# Side-chain swaps in a minibinder against an MmcQ/YjbR family protein

The target was an MmcQ/YjbR family DNA-binding protein from Caulobacteraceae.

Target sequence: MPVSPADARRLAAALPDVVDASSDRALNFQIDGKGFAWSWNERVHPKKPRVPRLDILAVRCPKDEKGPLQFANPEAFVQDPHYADYGAVVVRLDAIDEADLAELLAQGRESLLAAKRRPGGARTRRSPATR

Starting binder sequence: MKLSEKTKKEIEDEIEFSIAEVKTTLGFIKEAPGNADAELHSLKMQGIEFVEEIKKLIKRFEKGEDQ

The two are predicted to dock like this:
């Protein structure tokens, strides 16, 4: 079933601790002040700036997981060269069913949370002894 | 040998487009600071595209194919 922007907002709001920071021009779903899904900015004219799409959503996805995800449902995803080497996929709301989008949003939220928890990150906060 | 007026205009148009892209992307960051990393990546891609486009115009001139 096609998903509307309103359906996407409802699905995002069903996830724990998600803040819907969307406007009338752009979707924006956040966890802890950081976006895990947002309206894709389309280049409509080759020599004019990009504009946001309410019906096409970028969703965080680890780079090594994008290929299998996109191959499983190639009609639903947009191939944007700007995103080729970036940890997000671009999905058309009118070409993905509601259950698949719900799963994609949940995975995007979790990938952002997992990145914050990684031990190698600069966000390891211990009170070290001063030397 | 000097650049044709066509090539000068193409270069000027590319510069103006690059400036407009940067301003628009900075506006996206201002509107949604939580997406800053994604928009900074987009700025990187925009910069690569600008350099590649200017390189094409310079190669056309160096090959004597300008106009």

Every structure and every change in binding described here was predicted by computation, not measured.

## F to W at position 28

The binder's F28, in helix 1, rested against target residues N41 and R50. With tryptophan there, the variant was predicted to roughly match the reference, meaning the best design so far, here the starting sequence.

W28 kept both partners. Elsewhere, binder A20 and E49 gained contacts while binder T25 and E39 lost polar ones, so gains and losses may have cancelled. F28 stayed.

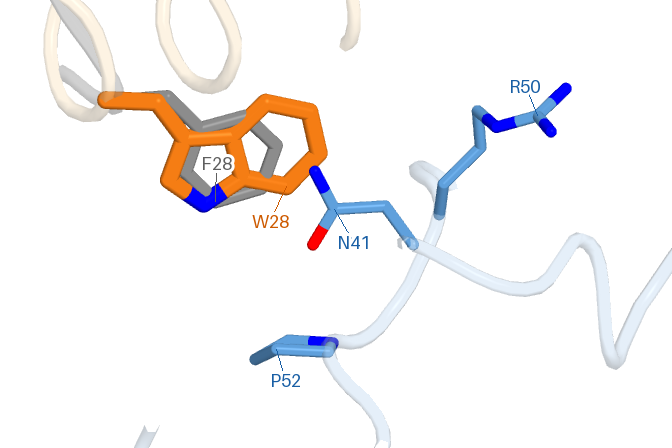
F to W at binder position 28, with the old side chain gray, the new one orange, and target residues N41, R50 and P52 blue. Only one of the repeated predictions is pictured each time, with dashes for its possible hydrogen bonds; the text counts only contacts that most of the models share.

## E to A at position 53

E53, in the binder's helix 2, only grazed the target's K47. Bearing alanine instead, the binder was predicted to bind with essentially unchanged strength.

A53 made no lasting contact, and binder S42 lost its hydrogen bond to target R50. Neither interaction seemed to contribute much in this design. The swap was not kept.

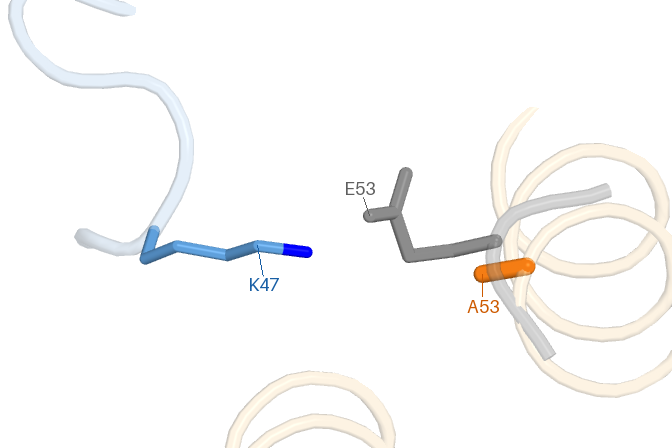
E to A at binder position 53, beside target K47.

## T to I at position 24

The binder's T24, in helix 1, lay against target P49. A swap to isoleucine was expected to leave the binder holding the target less tightly.

I24 still met P49, and the contacts did not explain the decline. The site may prefer threonine's smaller size or its hydroxyl group. T24 was retained.

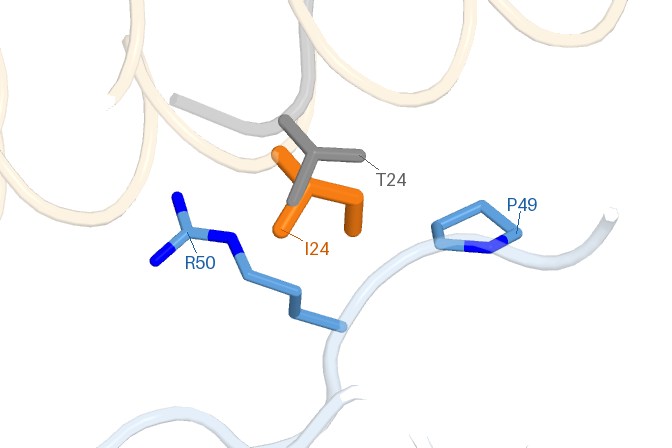
T to I at binder position 24, near target P49 and R50.

## D to Y at position 37

D37, in the binder's helix 2, formed a salt bridge with target R60 and a hydrogen bond to target Y86. The change was to tyrosine, and the predicted effect was a far looser hold.

The variant could not be placed reliably on the target. Tyrosine is neutral and much larger than aspartate, so it probably gave up the charge pairing and may have crowded the site. The swap was dropped.

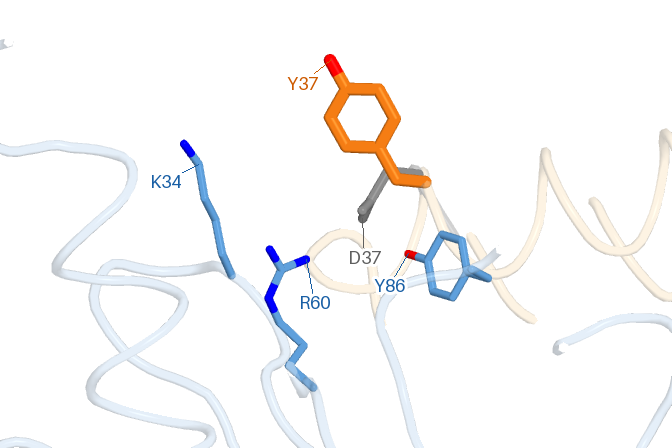
D to Y at binder position 37, with target K34, R60 and Y86.

## D to F at position 37

Phenylalanine next replaced the same binder aspartate, the partner of target R60 and Y86. In the prediction, this variant fell far short of the reference.

Again no dependable bound arrangement emerged. Aromatic rings fared badly with or without a hydroxyl, suggesting a need for the negative charge, the compact shape, or both. D37 remained.

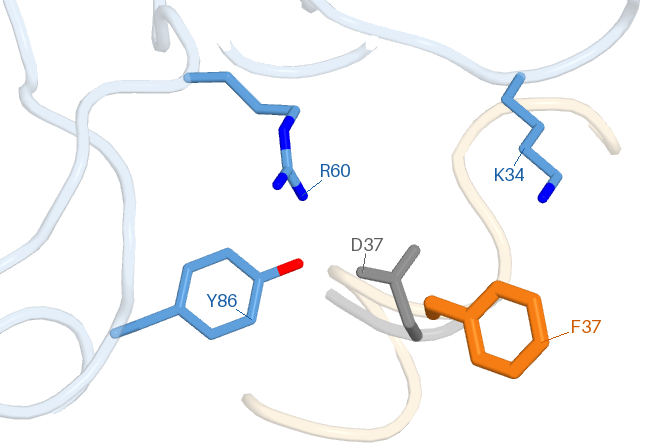
D to F at binder position 37, with target K34, R60 and Y86.

## H to G at position 41

The binder's H41, in helix 2, hydrogen-bonded to the backbone of target H82 and leaned on target Y86. With glycine in its place, the binder was predicted to bind far less strongly.

Its position on the target became uncertain. Glycine has no side chain to make either contact and also tends to destabilize helices, and either effect could have contributed. H41 was kept.

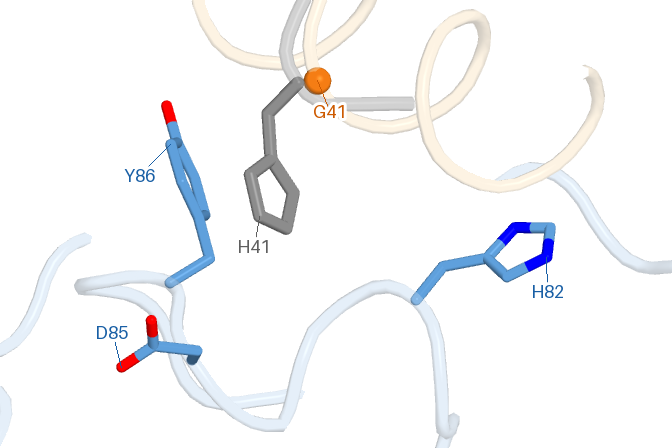
H to G at binder position 41, alongside target H82, D85 and Y86.

## A to V at position 38

A38, in the binder's helix 2, sat against target W38 and Y86, and its backbone hydrogen-bonded to Y86. Valine, as modelled, left the binder gripping the target more tightly.

V38 preserved those contacts and also reached target Y83. Binder E49 gained a salt bridge with target R43, while binder T25 and F28 lost contact with target R50, and binder N35 eased off target W38. Valine's extra methyl groups probably filled space among the aromatic rings, outweighing those losses. This variant became the reference.

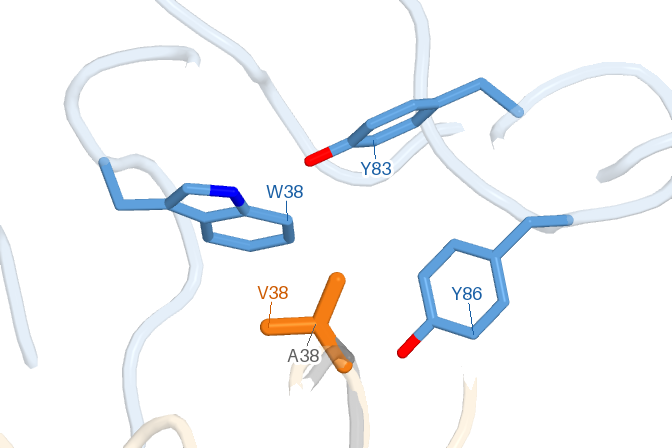
A to V at binder position 38, among target W38, Y83 and Y86.

## T to F at position 24

In the new reference, binder T24 still touched target P49. It was changed to phenylalanine, and the computed hold on the target was looser.

F24 kept the P49 contact, and binder F17 added one with target P46. Aromatic rings often pack well on proline, yet both larger, more hydrophobic replacements had now lost ground, hinting that a small or polar residue suited this spot. T24 stayed.

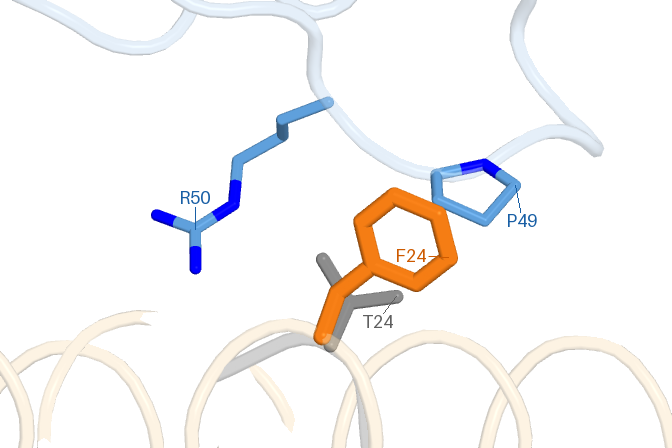
T to F at binder position 24, near target P49 and R50.

## H to N at position 41

Asparagine replaced binder H41, which had engaged the backbone of target H82 and packed against target Y86. The variant's predicted standing was about level with the reference.

The asparagine reproduced both interactions. Set beside the glycine result, this suggested that a side chain able to pack and hydrogen-bond mattered more than the histidine ring itself. The reference kept H41.

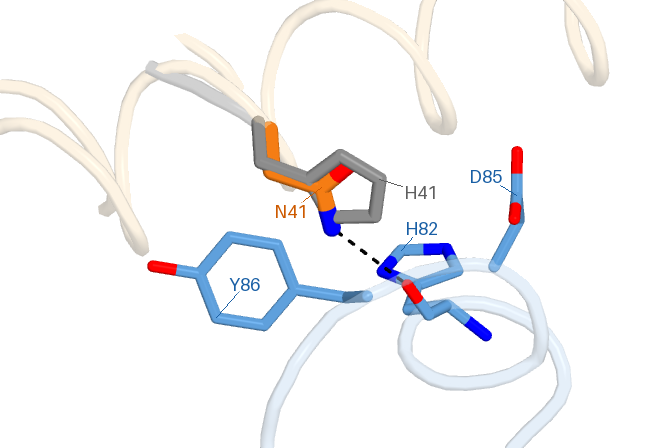
H to N at binder position 41, alongside target H82, D85 and Y86.

## N to F at position 35

N35, in the loop between the binder's helices, lightly brushed target N28, G35 and W38. Carrying phenylalanine there, the binder was predicted to bind much more weakly.

F35 pressed against those residues and target A37. However, the salt bridge from binder D37 to target K34 disappeared, as did the packing of binder F28 on target P52 and binder E49 on target H82. The bulky ring may have won local contact by shifting the rest of the binder. The swap was discarded.

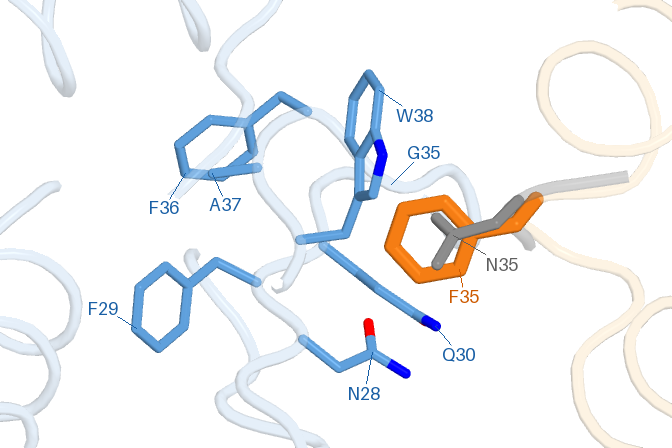
N to F at binder position 35, with target residues including N28, G35, A37 and W38.

## E to D at position 21

The binder's E21, in helix 1, formed a salt bridge with target R43. Shortening it to aspartate was expected to leave the binder more tightly bound.

D21 kept the bridge, and binder F17 now also packed against R43. The same charge on a shorter side chain may have held the arginine within reach of that ring, with less flexibility to lose on binding. D21 joined V38 in the reference.

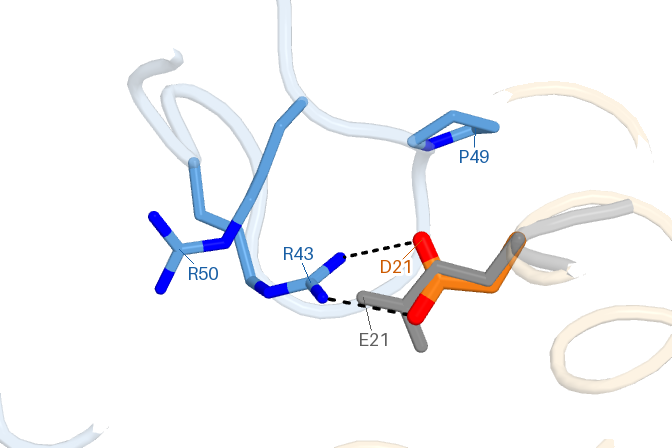
E to D at binder position 21, with target R43, P49 and R50.

## F to M at position 28

Binder F28 now rested on target N41 and P52. The change to methionine had the predicted effect of loosening the binder's hold.

M28 touched N41 but lost P52, although binder N35 gained a hydrogen bond to target N28. Since tryptophan had been tolerated earlier, a broad, rigid ring probably suited this surface better than a flexible chain. F28 was retained.

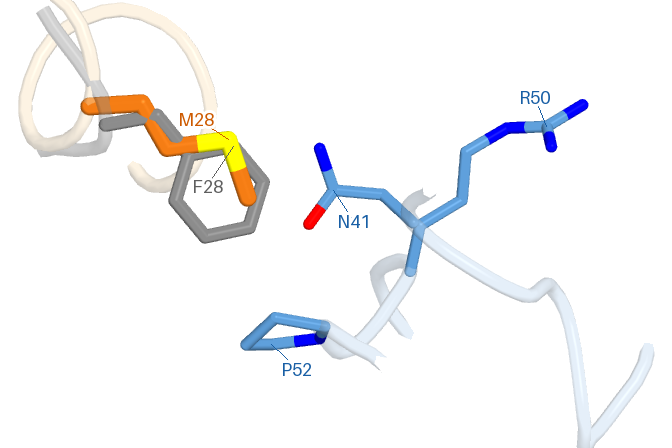
F to M at binder position 28, near target N41, R50 and P52.

## E to D at position 31

E31, in the binder's helix 1, made a salt bridge with target R25. The aspartate variant was computed to perform about as well as the reference.

D31 had no stable target contact, while binder N35 settled on target W38 and binder D37 gained a hydrogen bond to target Y86. Either the bridge was worth little or these gains offset its loss. E31 stayed.

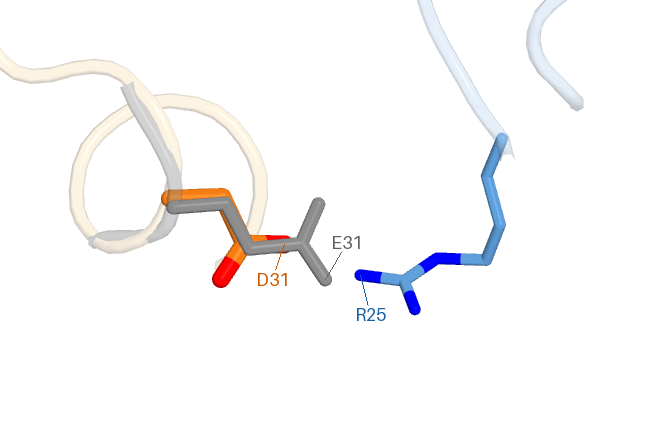
E to D at binder position 31, beside target R25.

## M to K at position 45

The binder's M45, in helix 2, lay against target H82. Bearing lysine there, the binder had much the same predicted affinity.

K45 maintained the packing and added a salt bridge with target D85. Hydrogen bonds also appeared from binder D37 to target Y86 and from binder H41 to target D85. The cost of stripping water from charged groups may have cancelled the benefit. The swap was not carried forward.

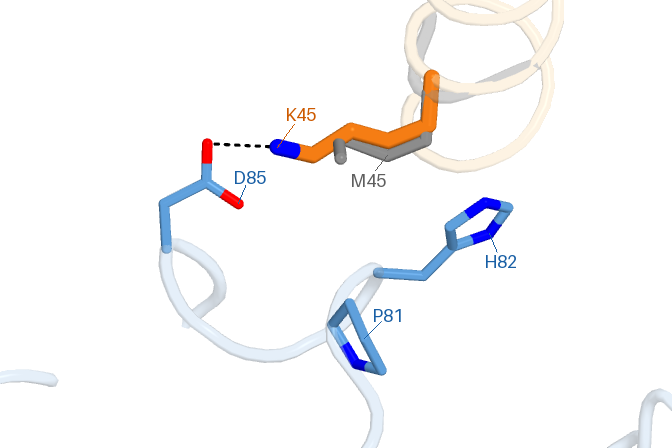
M to K at binder position 45, with target P81, H82 and D85.

## D to Q at position 21

Binder D21 was paired with the positive charge of target R43. According to the prediction, glutamine left the binder less tightly attached.

Q21 made a hydrogen bond to R43 in place of the salt bridge, and binder F17 lost its contact with that arginine, though binder D37 gained a hydrogen bond to target Y86. A neutral amide probably secured R43 less well than a carboxylate. D21 was kept.

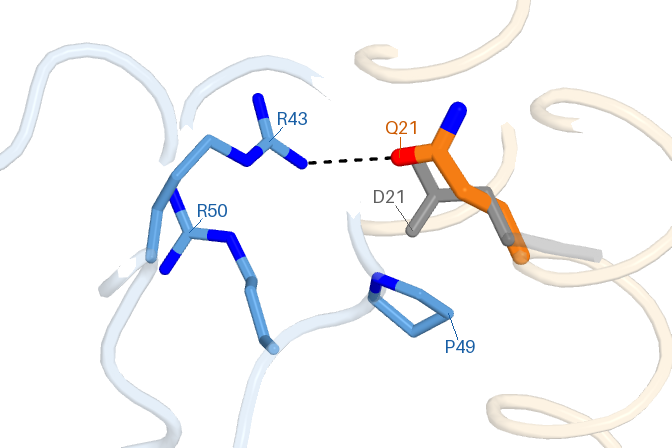
D to Q at binder position 21, with target R43, P49 and R50.

## D to I at position 21

The next change put isoleucine in place of binder D21, the salt-bridge partner of target R43. The modelled result was a looser hold.

I21 merely skimmed target P49, and binder F17 again came off R43. Binder Q46 picked up contacts with target R43 and H82, apparently without making up the loss. Both neutral replacements thus pointed to the value of a negative charge here, and D21 remained.

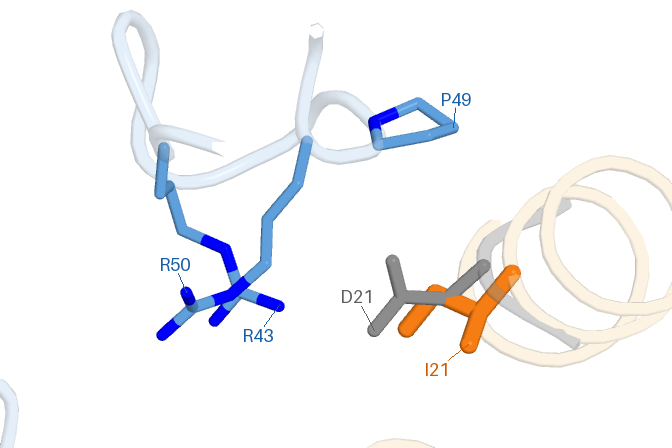
D to I at binder position 21, with target R43, P49 and R50.

## E to W at position 49

E49, in the binder's helix 2, both hydrogen-bonded to and packed against target H82. The tryptophan variant was predicted to underperform the reference.

W49 made only glancing contact with target P46, and the backbone of binder V38 lost its hydrogen bond to target Y86. The large ring seemed unable to take over glutamate's role beside H82 and may have disturbed the seating of the helix. E49 stayed.

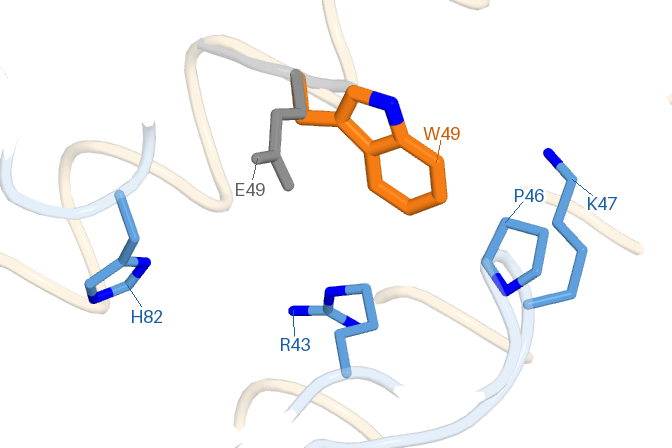
E to W at binder position 49, near target R43, P46, K47 and H82.

## E to Y at position 39

By this stage binder E39, in helix 2, scarcely reached target N41. With tyrosine substituted, the binder was predicted to bind more strongly.

Y39 itself only brushed target W38 and N41, so its direct contacts explained little. Binder N35 gained packing on target W38 and binder D37 a hydrogen bond to target Y86, while binder F28 lost target P52. The benefit may have been indirect, although the same gains had accompanied the swap at position 31 without an improvement. This variant became the reference.

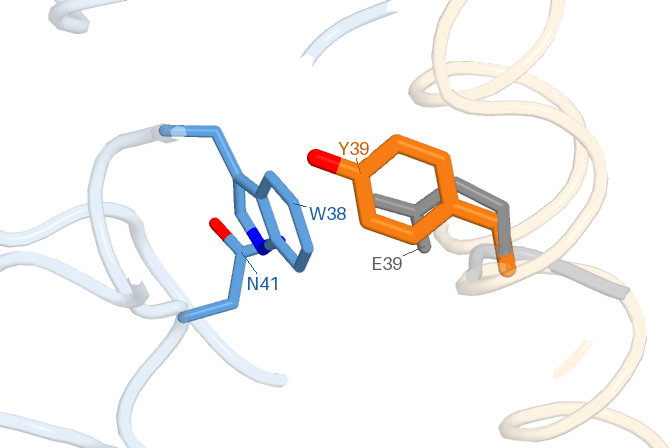
E to Y at binder position 39, beside target W38 and N41.

## S to F at position 18

The binder's S18, in helix 1, had no persistent contact with the target. Phenylalanine was expected to leave the binder bound about as tightly as before.

F18 found no partner either, so the added hydrophobic surface probably lay too far from the target to matter. S18 was retained.

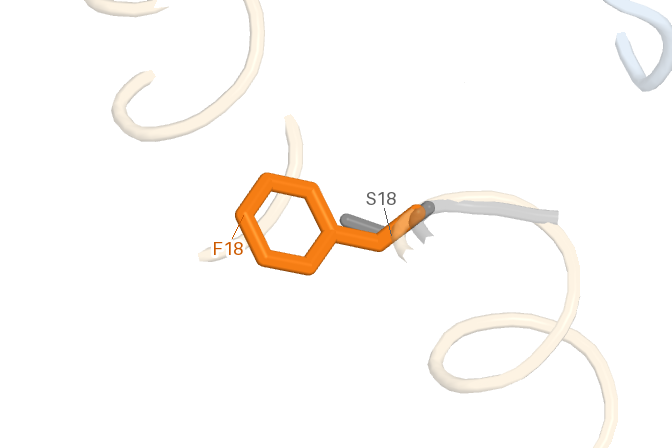
S to F at binder position 18, with no target residue near enough to be shown.

## The resulting design

The best design combined A to V at position 38, E to D at position 21 and E to Y at position 39. It was predicted to be far better than the starting binder, and its interface was modelled with confidence.

Final binder sequence: MKLSEKTKKEIEDEIEFSIADVKTTLGFIKEAPGNADVYLHSLKMQGIEFVEEIKKLIKRFEKGEDQ

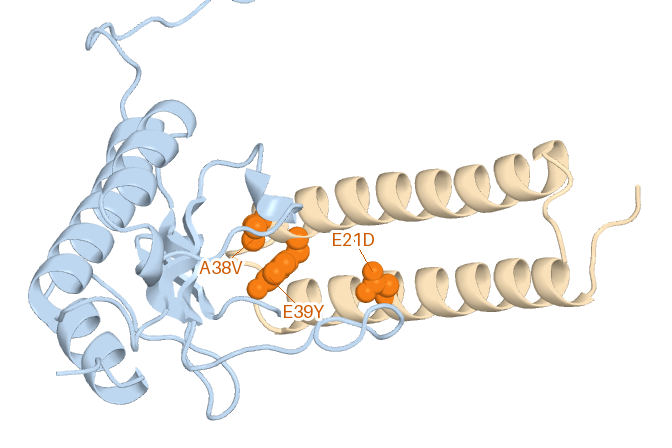
The whole final complex, with the target pale blue, the binder pale orange, and the changed side chains D21, V38 and Y39 as orange spheres.

## What this target wants from a binder

On binder helix 2, the predictions favored a compact acid at position 37, paired with target K34 and R60, and a modest hydrophobic side chain, valine, at 38 against target W38, Y83 and Y86. Binder position 41 did about equally well with histidine or asparagine, each bonding to the backbone of target H82. That target histidine was also served by methionine or lysine at binder position 45 and glutamate at 49. Tyrosine was preferred to glutamate at 39, for reasons that remained unclear.

On binder helix 1, they favored a short acid at 21 facing target R43, with binder F17 packed against the same arginine. Threonine was preferred at 24 beside target P49, and an aromatic ring at 28 against target N41.

The swaps to avoid, by these predictions, were aromatic bulk at binder positions 35, 37 and 49, glycine at 41, larger hydrophobic residues at 24, methionine at 28 and loss of the charge at 21. The swaps tried at 18, 31 and 53 made little difference. Added contacts alone were a poor guide: the favored designs all preserved the charge pairs at binder positions 21 and 37 and the packing on the target's aromatic patch.